User: The target is a STAS domain-containing protein from Paenibacillaceae.

Target sequence: MCFEIQESDHQIILILTGFISVNEATSIRQKLFPLLQQRFHSITFQLGNVTEMDSSGLGLMLAVQKIAADYNASITYTNVSEPLKARLHMAGISL

Starting binder: NKLSKKEEKKLKKLLKKGAKKFKKQTKQQYKNIKFIGPDLTKEQTVRVMIAAAASYLKRAAGGNDSDFVNKLVIELVEELRDDIKEVVEEMEQ

Here is the predicted structure of the unmutated complex.
């Protein structure tokens, strides 16, 4: 499984692993977005084991950023590799 | 990490082929993004597709991290930028 979601006290931790493509992004959206529709205070992306993302993975990241902004929730990214950081910056995700 | 001239020629061919391949799939890439994030703006969608093109080209080069590959990826992504913008404009109408 390419992801794990941990939720406690309105704080969400999303742990991603591997190549995040359309199938992975769809599964993540299906499990994650219902939690985002509730009140949440923070979401943390743990990206240390992510090797790459395509348009679906990058799109998911930006969509979550927009939702977090709409709810005034904080968003944090940990263990981001330099190549992935460059891709996220290109996609409009500030780290 | 210096590349031989033979390696440079091989990687250039792979990257140019990859750019043509990515260009052919831009409508599908748009659809995938809008399925995941339907509320993303036109500008956000363009940025994601540009970043995805860079990722795609790096994979086409086998993840090669040489200055040669990295510079050529940037050049090819810039060449794809207008095509990406055109597709997003067309699909958003």
């Amino acid at each position: 499984m390419c992801f794990e979601i941990q939720e406690s006290d309105h704080q969400i931790i999303l742990i991603l692993t591997g190549f995040i493509s359309v199938n992975e992004a769809t599964s993540i959206r299906q499990k994650l977005f219902p939690l985002l529709q509730q009140r949440f205070h923070s979401i943390t992306f743990q990206l240390g084991n992510v090797t790459e993302m395509d348009s679906s993975g990058l799109g998911l990241m930006l969509a979550v950023q927009k939702i977090a902004a709409d709810y005034n929730a904080s968003i944090t990214y940990t263990n981001v590799s330099e190549p992935l950081k460059a891709r996220l910056h290109m996609a409009g995700i500030s780290l | 990490n210096k590349l031989s001239k033979k390696e440079e020629k091989k990687l250039k061919k792979l990257l140019k082929k990859g750019a043509k391949k990515f260009k052919k799939q831009t409508k599908q890439q748009y659809k995938n993004i809008k399925f995941i994030g339907p509320d993303l703006t036109k500008e956000q969608t363009v940025r994601v597709m540009i970043a995805a093109a860079a990722s795609y080209l790096k994979r086409a080069a086998g993840g090669n991290d040489s200055d040669f590959v990295n510079k050529l990826v940037i050049e090819l992504v810039e060449e794809l930028r207008d095509d990406i913008k055109e597709v997003v404009e067309e699909m958003e109408q």

All structures and binding effects discussed here are computed predictions, not experimental findings.

If you tried V48M in the binder, what outcome for binding would you anticipate?

Reply: A large predicted decline. Val48, in the binder's second helix, sits against target Ser55, Leu58 and Gly59. Methionine keeps Leu58 but trades the other two for Leu62 and Ala91. Both side chains are hydrophobic, so the extra length is probably a poor fit. The starting binder remains the best design so far.

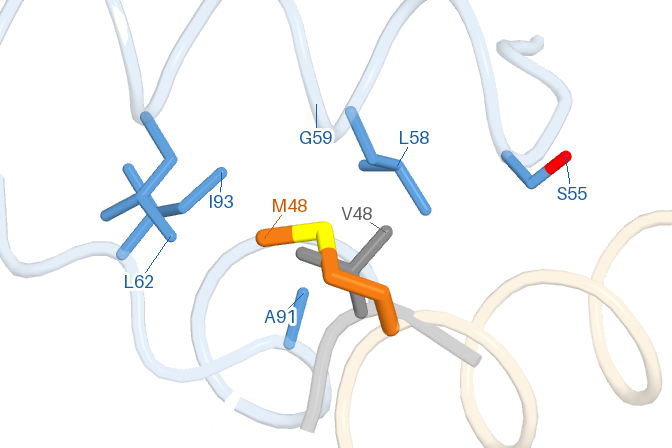
V48M is shown with the old side chain gray, the new one orange and target residues blue, including Ser55, Leu58 and Leu62. Throughout, dashed lines are the polar contacts of just the one model drawn; the text follows the consensus of the predictions, so the two can differ.

User: What's R59N likely to do to binding?

Reply: Likely diminish it. Arg59, farther along the binder's second helix, lies against target Phe19 and forms a salt bridge with Glu52. Asparagine is shorter and uncharged, and makes no lasting contact with either, which plausibly explains the loss.

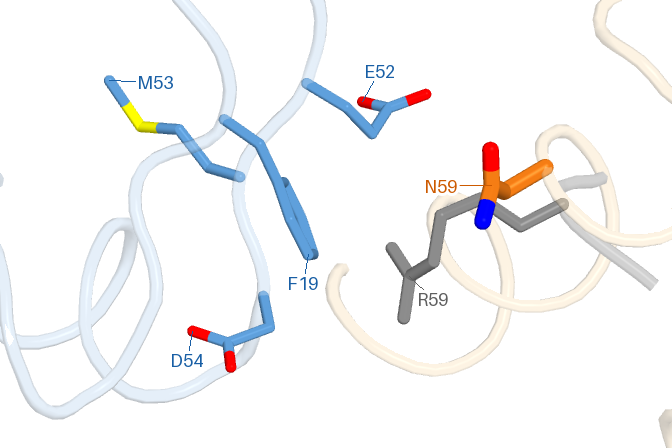
R59N is shown with target Phe19, Glu52, Met53 and Asp54.

User: How's binding affected by V48Y?

Reply: Very negatively, by prediction. With tyrosine, the binder cannot be placed reliably on the target, so there are no new contacts to describe. The ring may be too large for the space valine occupies beside target Ser55, Leu58 and Gly59.

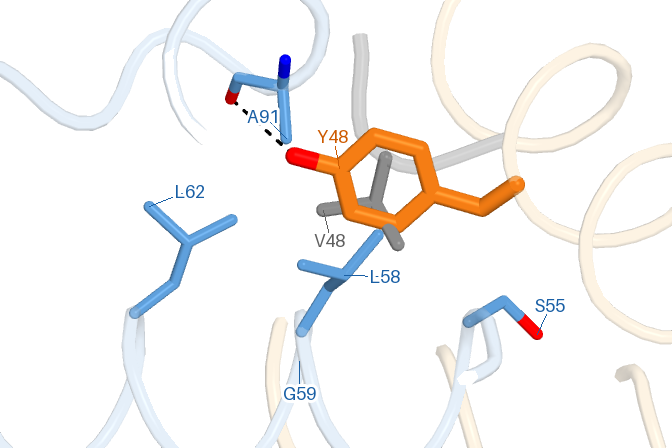
V48Y is shown with target Ser55, Leu58, Gly59 and Leu62.

User: If you tried S55W, what would you anticipate?

Reply: A decline in predicted binding. The binder's own Ser55, in the second helix, hydrogen-bonds to target Glu52 and the backbone of Met53, and touches Arg87. Tryptophan rests against target Glu52, Pro83 and Arg87 but makes neither bond. Its broad surface seems a poor exchange for a small, well-placed hydroxyl.

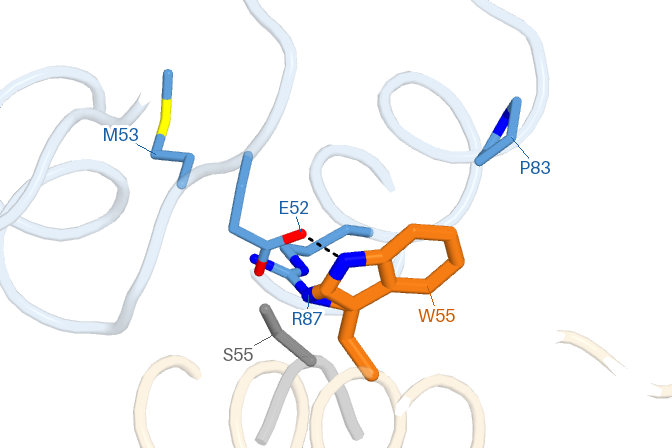
S55W is shown with target Glu52, Met53, Pro83 and Arg87.

User: What's V48N likely to do to binding?

Reply: Likely diminish it sharply. Asparagine hydrogen-bonds to the backbone of target Ser55 and touches Leu58 and Leu62, but loses valine's contact with Gly59. It is close to valine in size, which suggests that burying a polar amide beside leucines costs more than the new bond repays.

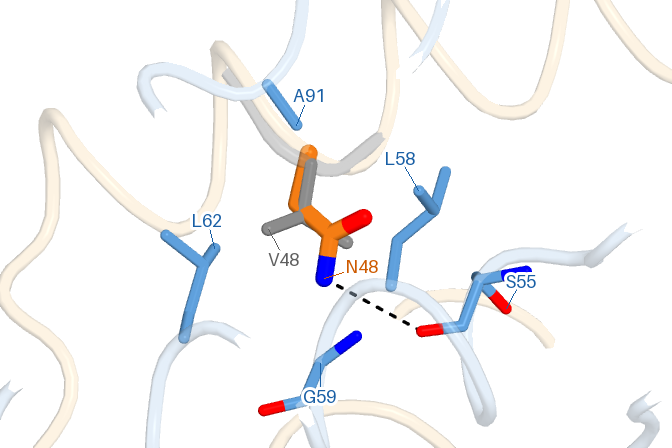
V48N is shown with target Ser55, Leu58, Gly59 and Leu62.

User: How's binding affected by V77A?

Reply: Positively, in the predictions. Val77, in the binder's third helix, has no stable contact with the target. Alanine only grazes target Met90, but binder Ile74 now settles against that methionine. The smaller side chain may let its neighbour approach more closely. This becomes the best design so far, and V77A is carried forward.

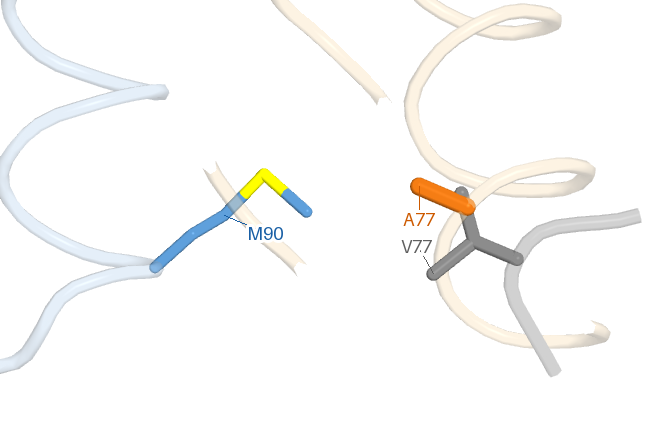
V77A is shown with target Met90.

User: If you tried R47K on that design, what would you anticipate?

Reply: Essentially no change in predicted binding. Arg47, in the binder's second helix, hydrogen-bonds to the backbone of target His89 and Met90 and touches Ala91. Lysine retains only the Ala91 contact, so those bonds appear dispensable when the side chain stays long and positive. Arginine is kept.

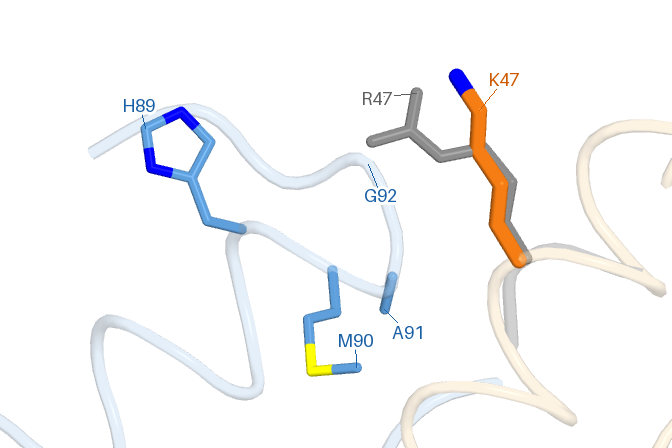
R47K is shown with target His89, Met90, Ala91 and Gly92.

User: What's A51Y likely to do to binding?

Reply: Likely diminish it greatly. Ala51, in the binder's second helix, nestles against target Arg87, Met90 and Ala91. Tyrosine keeps Arg87 and reaches toward target Met53, Asp54, Ser55 and Leu58, bonding to the Met53 backbone. Meanwhile, binder Gln29 and Phe35 lose their target contacts, suggesting that the ring unsettles the wider interface.

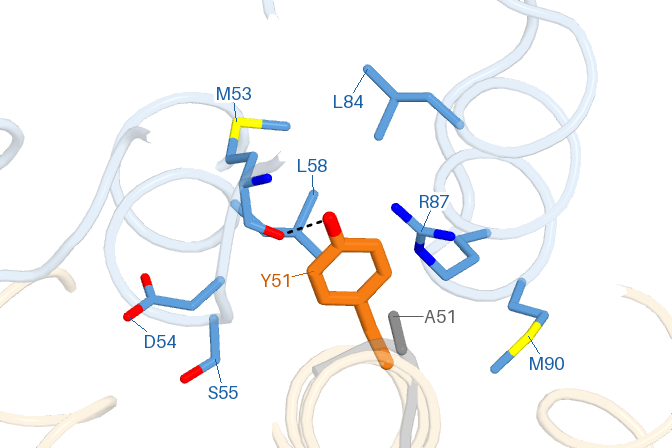
A51Y is shown with target Met53, Asp54, Ser55, Leu58 and Arg87.

User: How's binding affected by I36Q?

Reply: It isn't, really, by prediction. Ile36, in the binder's first helix, touches target Ala25, Ser56 and Leu60, while its backbone bonds to Arg29. Glutamine preserves these and adds target Gly59 and a hydrogen bond to Thr26. Lost contacts at binder Gln29, Phe35 and Gln44 may offset those gains. The substitution is not kept.

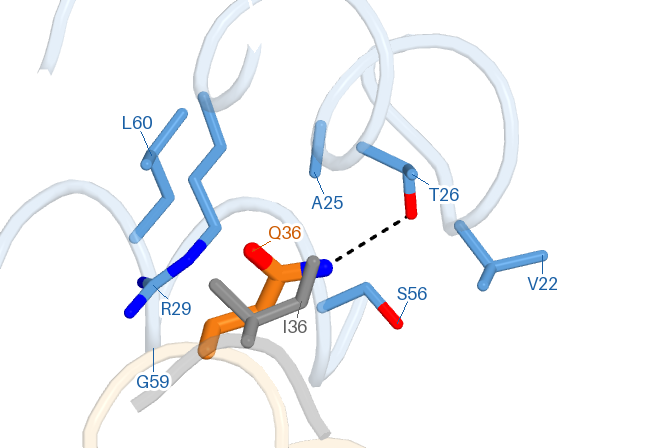
I36Q is shown with target Ala25, Thr26, Arg29 and Leu60.

User: If you tried D65N, what would you anticipate?

Reply: Essentially the same predicted binding. This binder loop position only brushes target Pro83, whether it holds aspartate or asparagine. Its charge seems to matter little, and aspartate stays.

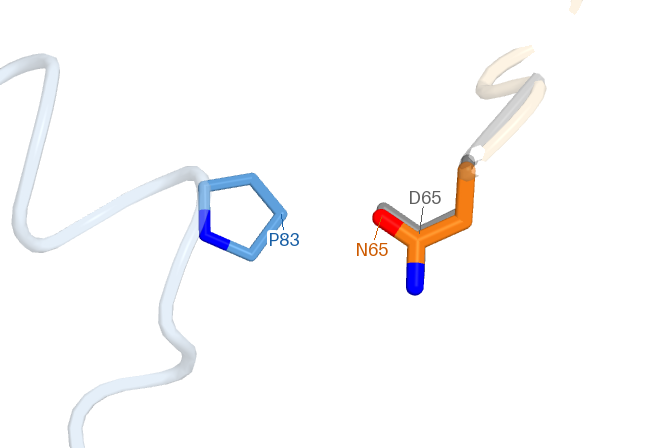
D65N is shown with target Pro83.

User: What's V73F likely to do to binding?

Reply: Likely diminish it. At this position in the binder's third helix, both valine and phenylalanine scarcely reach target Arg87. Elsewhere, binder Ile36 loses target Ser56, but the contacts offer no clear explanation for the decline.

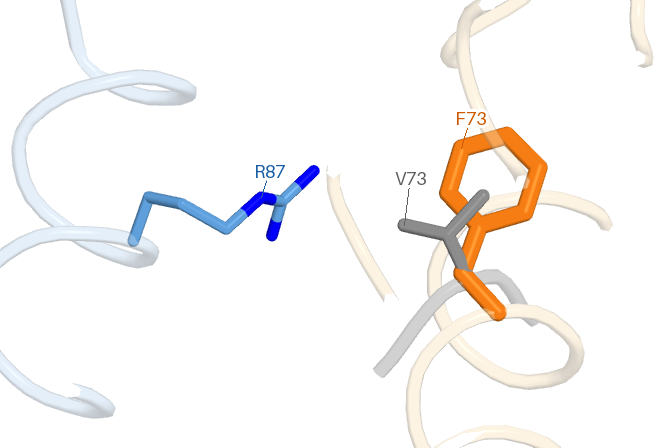
V73F is shown with target Arg87.

User: How's binding affected by A51K?

Reply: Very negatively, according to the predictions, which give no trustworthy bound arrangement. Alanine fits closely against target Arg87, Met90 and Ala91. Lysine would probably crowd that site while bringing a positive charge near the arginine.

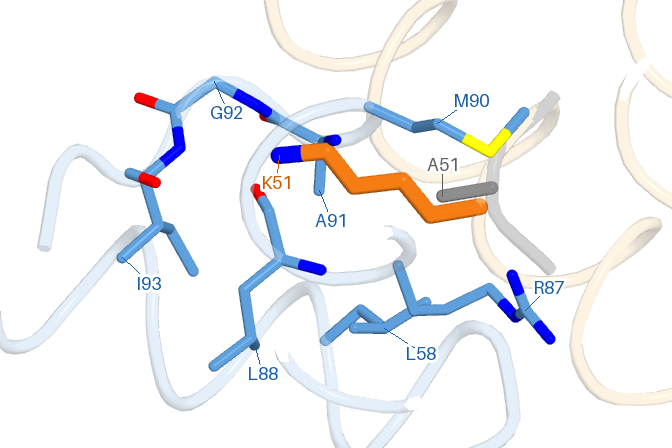
A51K is laid onto the earlier design's pose, with target Arg87, Met90 and Ala91.

User: If you tried A52M, what would you anticipate?

Reply: A steep decline in predicted binding. Ala52, in the binder's second helix, rests on target Ser55. Methionine adds target Met53, Asp54 and Leu58, and binder Arg59 gains a salt bridge to target Glu52. However, binder Ser55 loses its hydrogen bond to that glutamate, and binder Ala51 loses target Arg87. The bulk may change how the helix is seated.

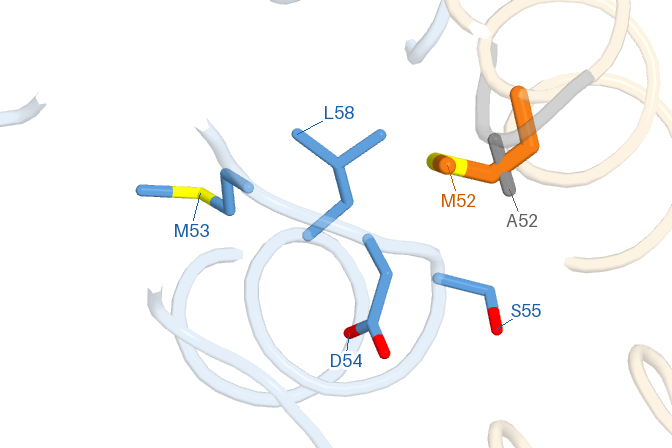
A52M is shown with target Met53, Asp54, Ser55 and Leu58.

User: What's R47I likely to do to binding?

Reply: Likely diminish it severely. Isoleucine keeps the contact with target Ala91 but cannot bond to the backbone of His89 and Met90. Lysine loses those bonds too without penalty, so they cannot be the whole explanation. Positive charge or flexibility may be what counts here, near the end of a target helix where backbone carbonyls tend to attract a basic side chain.

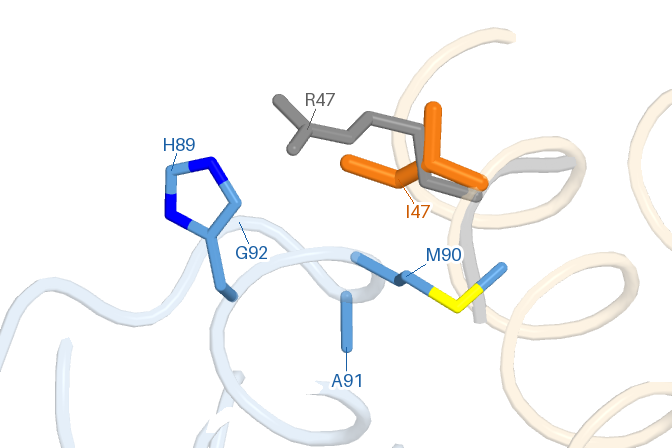
R47I is shown with target His89, Met90, Ala91 and Gly92.

User: How's binding affected by I36F?

Reply: Positively, by prediction. Phenylalanine keeps target Ala25 and Ser56 and spreads across Val22, Thr26, Arg29 and Gly59, giving up Leu60 and the backbone bond to Arg29. Binder Asn32 and Pro38 gain contacts, while Phe35, Leu40 and Gln44 lose some. A flat ring seems well suited to this patch spanning two target helices. I36F joins V77A in the best design so far.

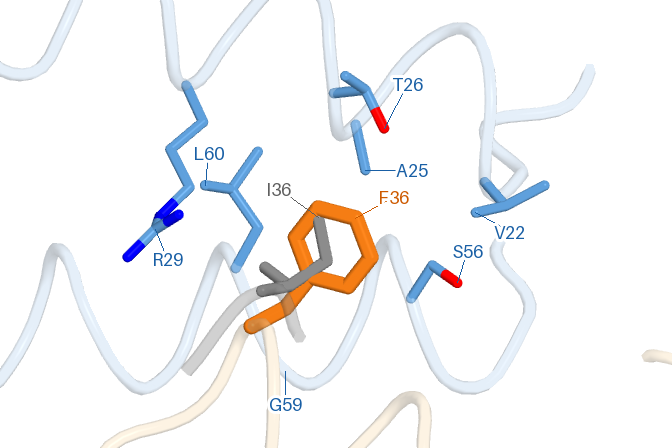
I36F is shown with target Val22, Ala25, Thr26, Arg29, Ser56 and Gly59.

User: If you tried A51F, what would you anticipate?

Reply: A large drop in predicted binding. The ring reaches target Met53, Asp54, Leu58, Leu84 and Leu88 and keeps Arg87, but abandons alanine's contacts with Met90 and Ala91. Binder Gln29, Asn32 and Phe36 also lose contacts. As with tyrosine, making room for the ring seems to disturb the first helix's fit.

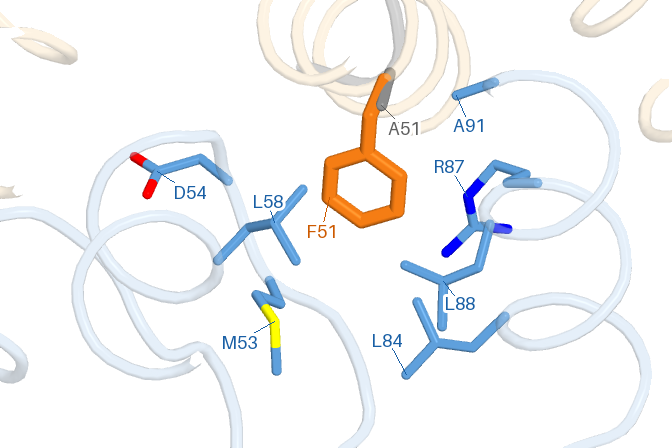
A51F is shown with target Met53, Leu58, Leu84, Arg87 and Leu88.

User: What's I33A likely to do to binding?

Reply: Likely enhance it. Ile33, in the binder's first helix, presses on target Ser55, whereas alanine only skims Ser55 and Gly59. The backbone of binder Phe35 now bonds to target Arg29, and binder Phe36 and Asp39 reach target Leu60 and Lys66 respectively, although binder Asn32 and Pro38 lose contacts. Removing isoleucine may let this region settle better. The best design so far now carries I33A/I36F/V77A.

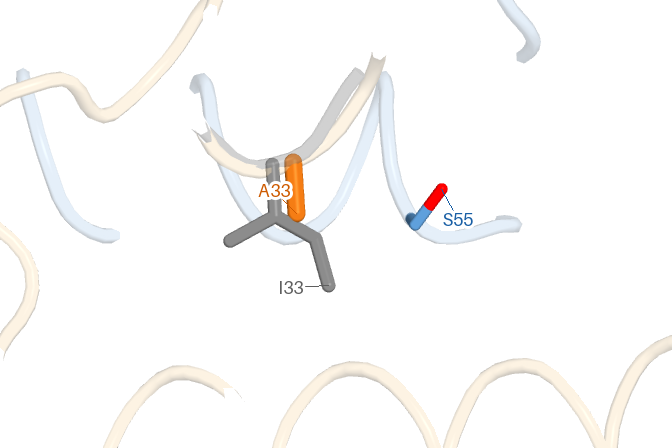
I33A is shown with target Ser55.

User: How's binding affected by A51V?

Reply: Very negatively, in the predictions. Valine keeps target Arg87, Met90 and Ala91 and adds Leu58. Yet binder Ala54 loses target Arg87 and Met90, and binder Lys58 comes close to that like-charged arginine. Even a modest increase in size appears too much here.

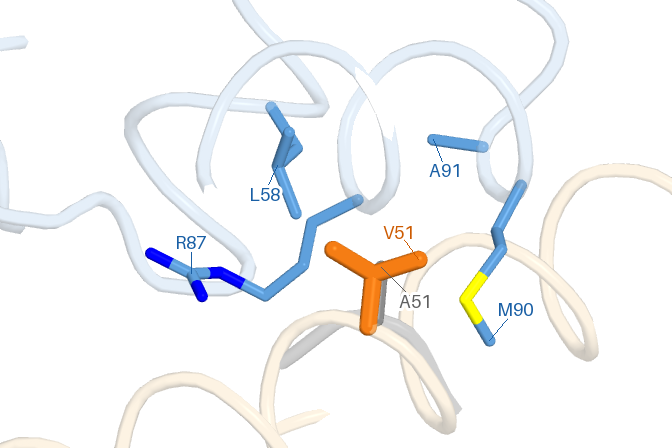
A51V is shown with target Leu58, Arg87, Met90 and Ala91.

User: If you tried A33L, what would you anticipate?

Reply: Essentially no change in predicted binding. Like alanine, leucine only brushes target Ser55 and Gly59. Binder Pro38 gains contacts as Phe36, Asp39 and Leu40 lose some. Since leucine is as large as isoleucine, the latter's drawback may be its branching next to the backbone. Alanine stays.

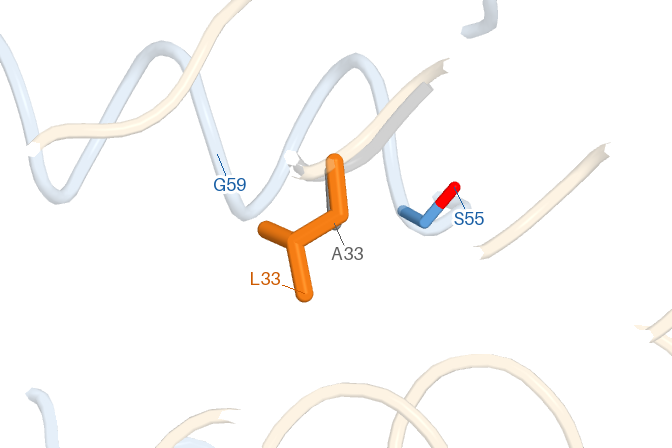
A33L is shown with target Ser55 and Gly59.

User: Which design is best overall?

Reply: The one carrying I33A/I36F/V77A, which has a confidently modelled interface and is predicted to bind far better than the starting binder.

Its sequence: NKLSKKEEKKLKKLLKKGAKKFKKQTKQQYKNAKFFGPDLTKEQTVRVMIAAAASYLKRAAGGNDSDFVNKLVIELAEELRDDIKEVVEEMEQ

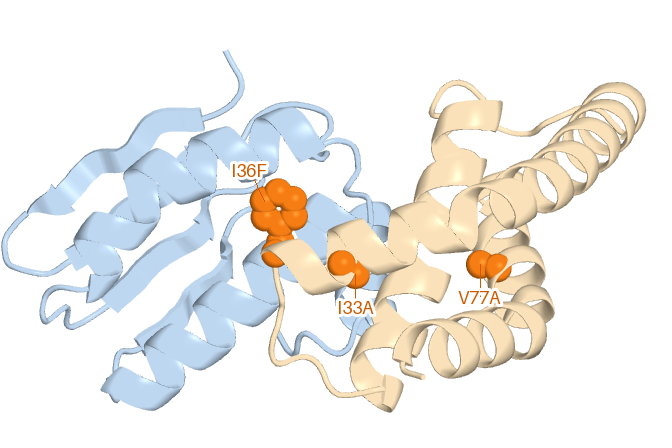
The final complex is shown with the target pale blue, the binder pale orange and the I33A/I36F/V77A side chains as orange spheres.

User: What does this target want from a binder?

Reply: The predictions favor a close-fitting second helix with compact side chains: alanine at binder position 51 against target Arg87, Met90 and Ala91, and valine at 48 and alanine at 52 beside target Ser55. Avoid added bulk at all three, even when it brings new contacts, and avoid a polar amide at 48.

Around that core, they favor a long, positive side chain at binder position 47, serine at 55 to hydrogen-bond with target Glu52 and Met53, and arginine at 59 beside target Phe19 and Glu52.

In the binder's first helix, they favor phenylalanine at 36 to span the two target helices, and alanine or leucine over isoleucine at 33. In the third, they favor alanine at 77, with binder Ile74 resting on target Met90, and valine over a bulky ring at binder position 73.